User: How can a nanobody grip a surface that mixes greasy methionines, exposed glycine backbone and acidic side chains? The target is the Ltp-like HTH region domain-containing protein, a putative host cell surface-exposed lipoprotein from Microlunatus sp. Gsoil 973.

Target sequence: MGGMSKKGLIDQLSSPYGEGFDRADAKFAVNHITVNWNHQAALSAESYLEMGGMSESALIDQLHSPYGEQFTLKQARYGAHYAYTHH

Starting nanobody: QVQLQESGGGLVQAGGSLRLSCAASGSISSFYRMGWYRQAPGKQRELVAHSYIGGLPVYADSVKGRFTISRDNAKNTVYLQMNSLKPEDTAVYYCNAKRGGIFFEEGDYWGQGTQVTVSS

Structure prediction before any mutation:
């Protein structure tokens, strides 16, 4: 089971087909909780490795995809490195 | 209780096309990520495409330009249009749907798979 980025969570909460919250409210809620987003990136990276091999650079690109998983580059680098060193 | 049902697989000649469908039942809201994975005999399952709620599709390099994922959020259904098929695309194609767990119970659901066979 993988992690979720901050922007991905906002999208799920605020989509009319998702949870349907107003986007400003979704942003407020997500910005006012304590979540280790680096750890979320690591969980996501581990999930991708479990499904099939990816190079560390391919994992970074997958996690950082600005319209996909939407982790920041720093988070994506952290998560991919963690998954490879603790795999 | 979420169930995923794939359809549209089959036998096709190289260069041909197929359209896969995956309908999710048992959920009142859409998933933040739906997608397709495939597994050929003796190989690991690999990502083919993801569709994100509110985002743009992501594709494996091996299928970019040939495959298109699309989504009907109102029907909780994801489609995979596969064009210019090659024998190397032969695999069981699995639908996957994912819901995040930070505010809600985490969910990661898989279909039973549909066979795609591309003959040369």
């Amino acid at each position: 089971m993988g992690g979720m980025s901050k922007k991905g969570l906002i999208d799920q909460l605020s989509s009319p087909y998702g949870e349907g919250f107003d986007r400003a409210d979704a942003k407020f809620a997500v910005n006012h909780i304590t979540v280790n987003w680096n750890h979320q990136a690591a969980l996501s990276a581990e999930s991708y490795l479990e499904m099939g091999g990816m190079s560390e650079s391919a994992l970074i690109d997958q996690l950082h995809s600005p319209y996909g998983e939407q982790f920041t580059l720093k988070q994506a680098r952290y998560g991919a490195h963690y998954a490879y060193t603790h795999h | 209780q979420v169930q995923l049902q794939e359809s549209g697989g089959g036998l096709v000649q190289a260069g041909g096309s197929l359209r896969l469908s995956c309908a999710a039942s048992g959920s009142i809201s859409s998933f933040y990520r739906m997608g397709w994975y495939r597994q050929a005999p003796g190989k690991q399952r690999e990502l083919v495409a993801h569709s994100y709620i509110g985002g743009l599709p992501v594709y494996a390099d091996s299928v970019k330009g040939r495959f298109t994922i699309s989504r009907d959020n109102a029907k909780n259904t994801v489609y995979l249009q596969m064009n210019s098929l090659k024998p190397e695309d032969t695999a069981v194609y699995y639908c996957n749907a994912k819901r995040g767990g930070i505010f809600f119970e985490e969910g990661d659901y898989w279909g039973q798979g549909t066979q795609v066979t591309v003959s040369s």

Expert: Such a surface offers both nonpolar contact and hydrogen bonding. All structures and binding outcomes here are computed, not measured. Numbering runs sequentially along each chain, and mutations are always in the binder.

User: Categorise lysine 98 to tyrosine with aspartate 108 to asparagine.

Expert: Strongly affinity-enhancing, by prediction, so this becomes the current lead. These CDR3 positions still meet target Gly2 and Met1, respectively, while binder Tyr52 gains a hydrogen bond to target Gln62. Neutral side chains may suit the target's N-terminus, but neither mutation is isolated.

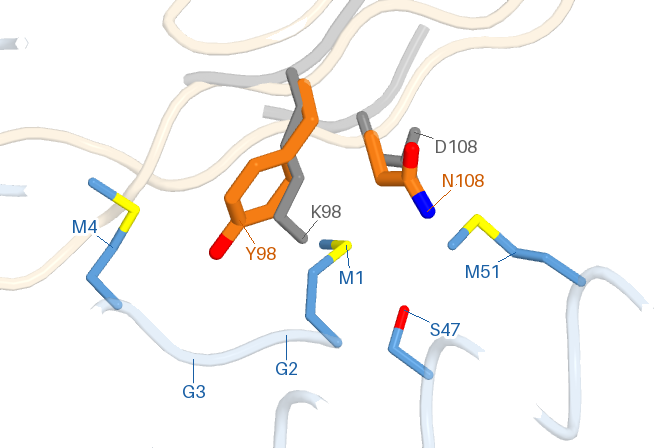
Positions 98 and 108 near target Met1 and Gly2, with old side chains gray, new ones orange and target residues blue. The close-ups each come from a single predicted structure, whose polar contacts are dashed; the text goes by what most predictions agree on, which may be fewer bonds.

User: Suppose we introduce tyrosine 32 to glutamate, arginine 33 to methionine, leucine 56 to isoleucine and isoleucine 102 to arginine. What happens?

Expert: Predicted binding weakens sharply, and no reliable complex emerges. Methionine cannot keep binder Arg33's salt bridge to target Glu69, and position 102 puts a charge where isoleucine meets target Leu9 and Trp37. Either could contribute.

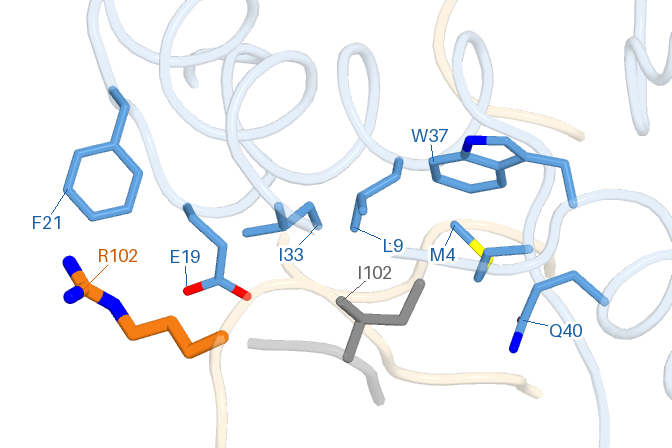
Isoleucine 102 to arginine, overlaid on the earlier pose near target Leu9 and Trp37.

User: What if we go with arginine 33 to phenylalanine and asparagine 108 to threonine?

Expert: Binding is predicted to get much weaker, again without a dependable pose. Phenylalanine cannot pair with target Glu69, though the change beside target Met1 may matter too.

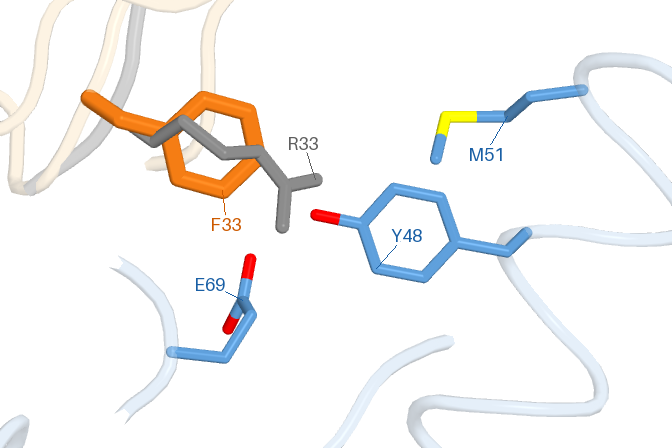
Arginine 33 to phenylalanine, overlaid on the earlier pose near target Tyr48 and Glu69.

User: Categorise asparagine 96 to tyrosine.

Expert: Strongly affinity-reducing, in the prediction. The ring rests against target Met51, which asparagine only grazes, but contacts with target Met54 and Leu9 disappear elsewhere. The added bulk may disturb neighbouring packing.

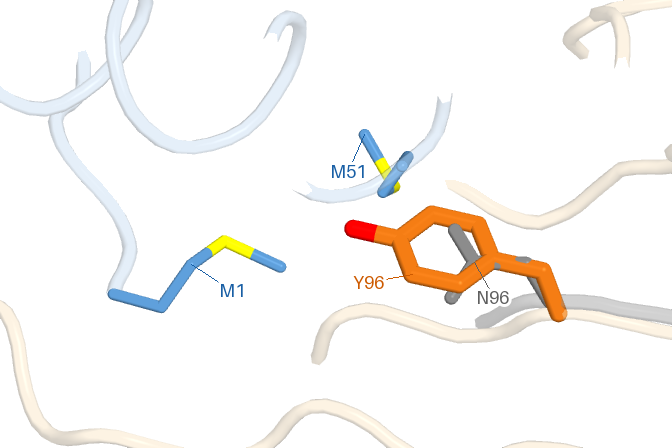
Asparagine 96 to tyrosine beside target Met1 and Met51.

User: Suppose we make tyrosine 52 to leucine and tyrosine 98 to histidine?

Expert: It would probably weaken greatly, and the binder finds no convincing placement. Its CDR2 Tyr52 hydrogen-bonds to target Tyr48, Gln62 and Glu69, which leucine's side chain cannot do. His98's share is unknown.

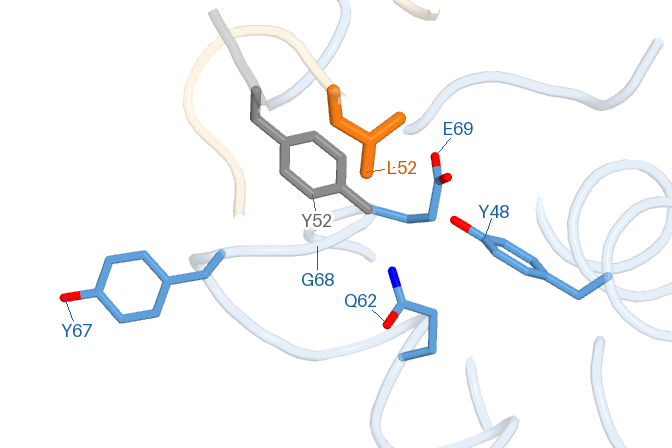
Tyrosine 52 to leucine near target Tyr48, Gln62 and Glu69.

User: What happens with tyrosine 52 to leucine and phenylalanine 103 to alanine?

Expert: Predicted binding gets much weaker. Leucine stays against target Gly68 and Glu69 but loses the hydrogen bonds, alanine gives up the nonpolar patch around target Leu9, Leu13 and Ile33, and the binder repositions.

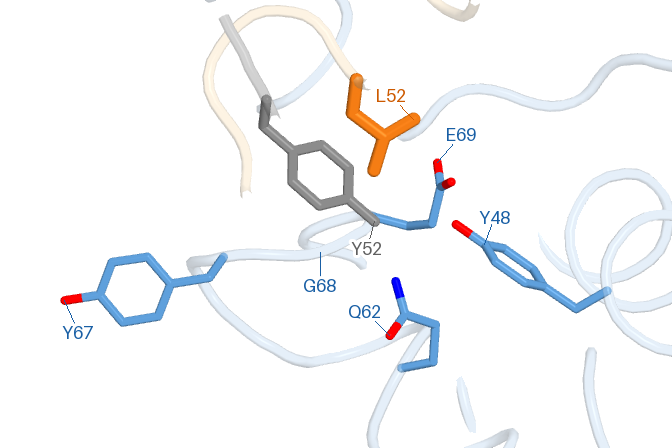
Tyrosine 52 to leucine beside target Gly68 and Glu69.

User: Categorise glycine 100 to asparagine.

Expert: Affinity-reducing, by prediction. Asparagine still hydrogen-bonds to target Gln12 and adds contact with target Met4, but contacts with target Met51 and Met54 are lost elsewhere. CDR3 may need glycine's flexibility here.

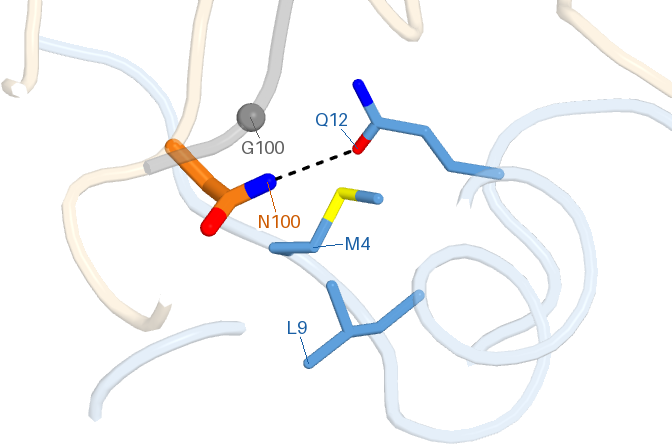
Glycine 100 to asparagine near target Met4 and Gln12.

User: Suppose glutamate 106 to histidine is introduced?

Expert: Binding would probably weaken considerably. Histidine keeps the contact with target Met1 and the hydrogen bond to target Gly2's backbone, so local contacts don't explain this. The lost negative charge might matter near the target's N-terminus.

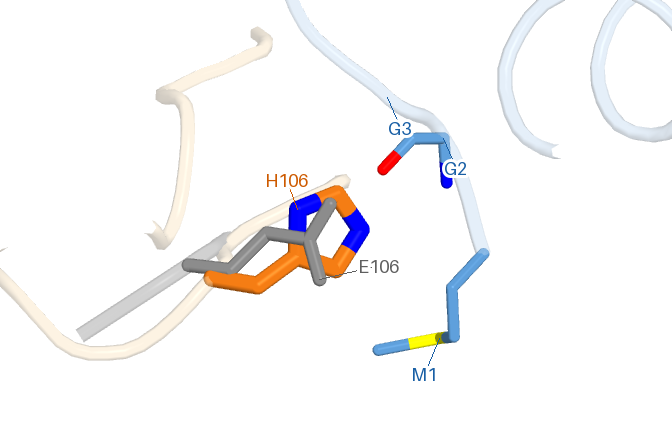
Glutamate 106 to histidine beside target Met1 and Gly2.

User: What about serine 30 to aspartate, tyrosine 32 to tryptophan, isoleucine 53 to asparagine and glutamate 106 to tyrosine?

Expert: Predicted binding falls steeply. Binder Asp30 puts a negative charge near target Glu19, where serine makes a hydrogen bond. Binder Asn53 trades packing against target Ser15 and Tyr17 for a bond to the latter's backbone, and Tyr106 loses the bond to target Gly2. The cost can't be apportioned.

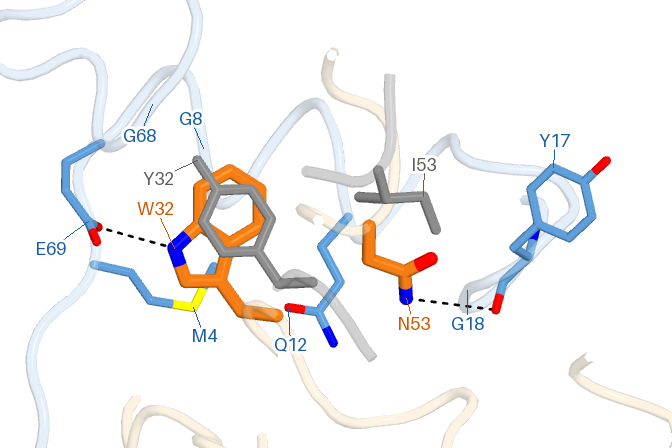
Tyrosine 32 to tryptophan and isoleucine 53 to asparagine near target Gln12 and Tyr17.

User: Categorise valine 58 to tyrosine.

Expert: Affinity-enhancing, by prediction, and it becomes the current lead. Valine only brushes target Gln62 and Ser65, whereas tyrosine lies against Gln62. Its longer reach probably fills space beside CDR2.

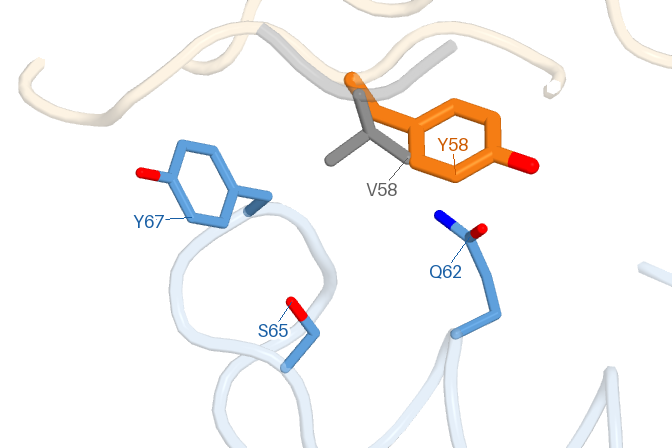
Valine 58 to tyrosine near target Gln62, Ser65 and Tyr67.

User: Suppose we combine tyrosine 98 to histidine, phenylalanine 103 to glycine, phenylalanine 104 to tyrosine and glutamate 106 to glycine?

Expert: It would probably weaken a great deal. Binder His98 preserves tyrosine's contacts, but positions 103 and 104 let go of the patch around target Leu13, and Gly106 hardly reaches target Met1. CDR3 seems to lose much of its hold.

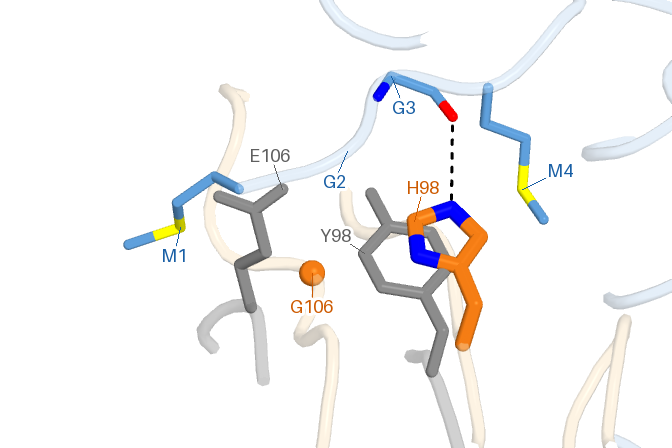
Tyrosine 98 to histidine and glutamate 106 to glycine along target Met1 to Met4.

User: What happens if we go with proline 57 to phenylalanine?

Expert: Binding is predicted to get weaker. Both side chains merely skim target Tyr67, so the ring adds little, while binder Ile53 loses contact with target Tyr17. The cause is unclear.

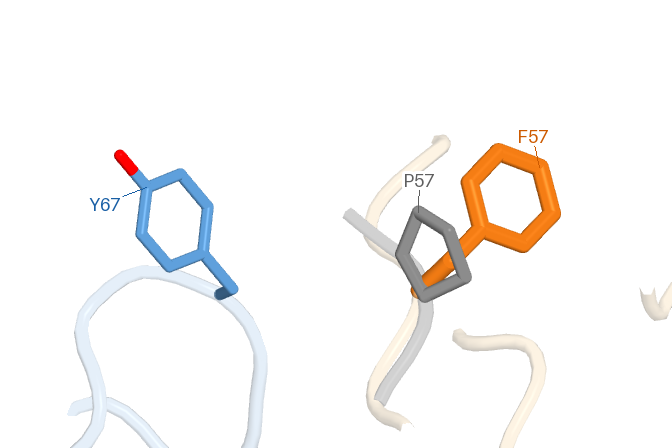
Proline 57 to phenylalanine near target Tyr67.

User: Categorise leucine 56 to asparagine, proline 57 to phenylalanine, tyrosine 98 to tryptophan and glutamate 105 to proline.

Expert: Affinity-enhancing, by prediction, so all four enter the current lead. Binder Asn56 keeps leucine's contact with target Tyr67 and adds hydrogen bonds to the backbone there and at Gly68. Binder Trp98 loses a hydrogen bond but spreads across target Gly2, Gly3 and Met4, whose glycines leave room for a broad ring. Binder Pro105 newly meets target Met1. Phe57 is unfavorable alone, so the others probably supply the gain.

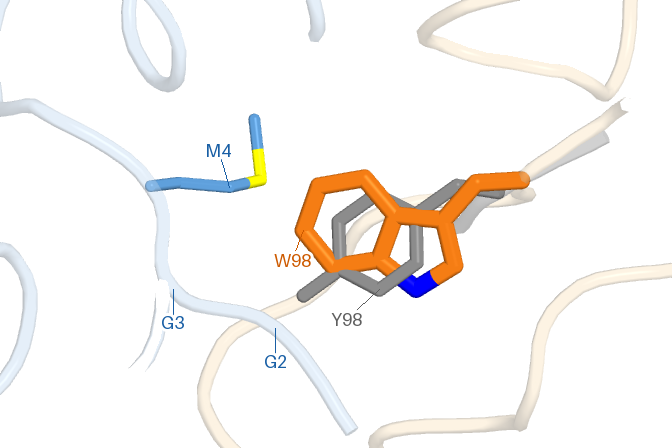
Tyrosine 98 to tryptophan against target Gly2, Gly3 and Met4.

User: Suppose we introduce tyrosine 32 to isoleucine and tyrosine 52 to valine?

Expert: Binding would probably weaken sharply. Valine forfeits the hydrogen bonds to target Tyr48, Gln62 and Glu69, isoleucine no longer reaches target Gly8, and the binder settles differently.

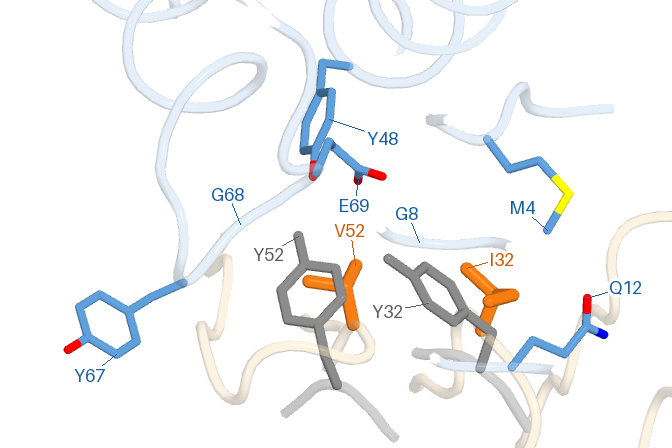
Tyrosine 32 to isoleucine and tyrosine 52 to valine near target Met4, Gln12 and Gly68.

User: What happens with arginine 33 to asparagine and tyrosine 58 to serine?

Expert: Predicted binding gets much weaker, and the binder moves. Asparagine keeps a hydrogen bond to target Tyr48 but lacks the Glu69 salt bridge. Serine loses tyrosine's bond to target Asp61 and its packing against Gln62, Ser65, Tyr67 and Gly68.

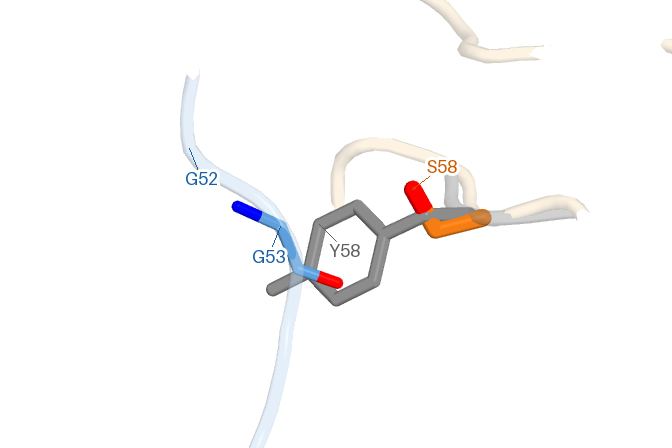
Tyrosine 58 to serine near target Gly52 and Gly53, with the earlier binder overlaid on the new pose.

User: Categorise tyrosine 32 to histidine with arginine 99 to glutamine.

Expert: Roughly affinity-neutral, by prediction, so the current lead stays. Histidine keeps tyrosine's contacts with target Met4, Gly8 and Gln12 and hydrogen-bonds to Gln12, perhaps offsetting the backbone bond that binder position 99 loses to that residue.

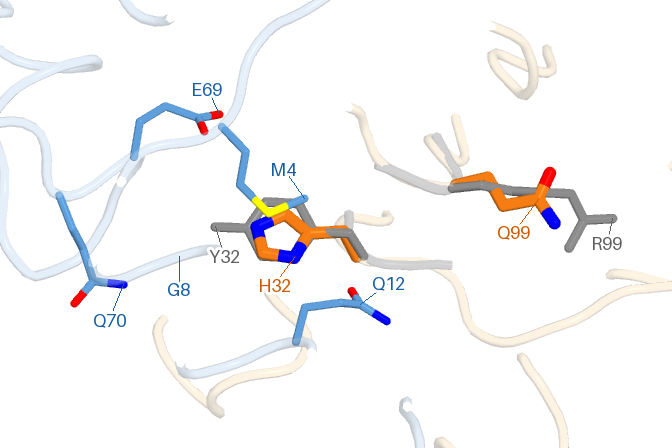
Tyrosine 32 to histidine and arginine 99 to glutamine near target Met4, Gly8 and Gln12.

User: Suppose arginine 33 to serine is introduced?

Expert: It would probably weaken. Short, neutral serine loses both the salt bridge to target Glu69 and the hydrogen bond to target Tyr48. This lone mutation suggests that arginine's reach and charge matter.

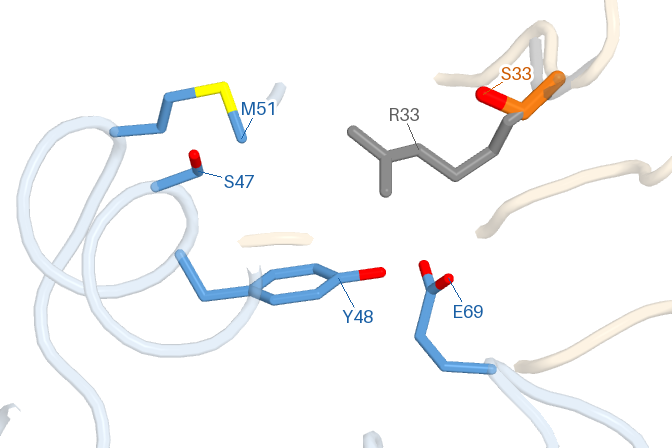
Arginine 33 to serine near target Tyr48 and Glu69.

User: Which candidate is best overall?

Expert: The one carrying Asn56, Phe57, Tyr58, Trp98, Pro105 and Asn108. It is predicted to bind much better than the starting nanobody, with a confidently modelled interface.

Final sequence: QVQLQESGGGLVQAGGSLRLSCAASGSISSFYRMGWYRQAPGKQRELVAHSYIGGNFYYADSVKGRFTISRDNAKNTVYLQMNSLKPEDTAVYYCNAWRGGIFFPEGNYWGQGTQVTVSS

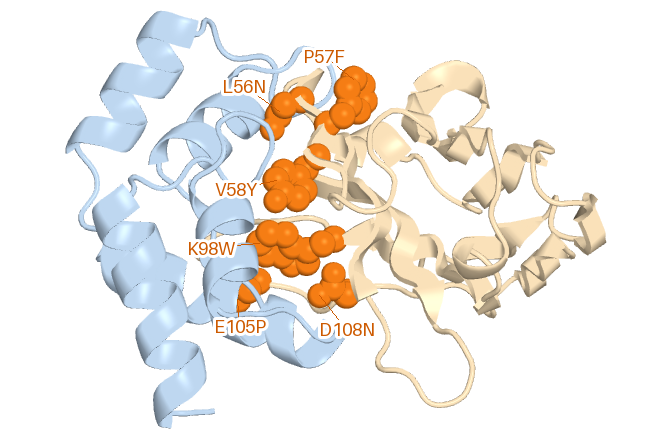
The final complex, with the target pale blue, the binder pale orange and side chains differing from the start as orange spheres.

User: What does this target want from a binder?

Expert: The predictions favor a long, positive side chain at binder position 33 for target Glu69, and tyrosine at 52 for the polar cluster of target Tyr48, Gln62 and Glu69. Binder Tyr58 and Asn56 extend that hold along the target loop around Tyr67. Rings suit binder positions 32 and 98 beside target Met4, nonpolar Ile102 and Phe103 suit the patch around target Trp37 and Ile33, and the binder's framework covers target Met51 and Met54. Support is most direct at positions 33 and 58, which are each mutated alone.

The predictions disfavor tyrosine at binder position 96, asparagine at 100, histidine at 106 and phenylalanine at 57 by itself. Combinations that remove binder Tyr52 or Phe103, or bring like charges together, also fare poorly. An added contact seems to help only when the rest of the interface can accommodate it.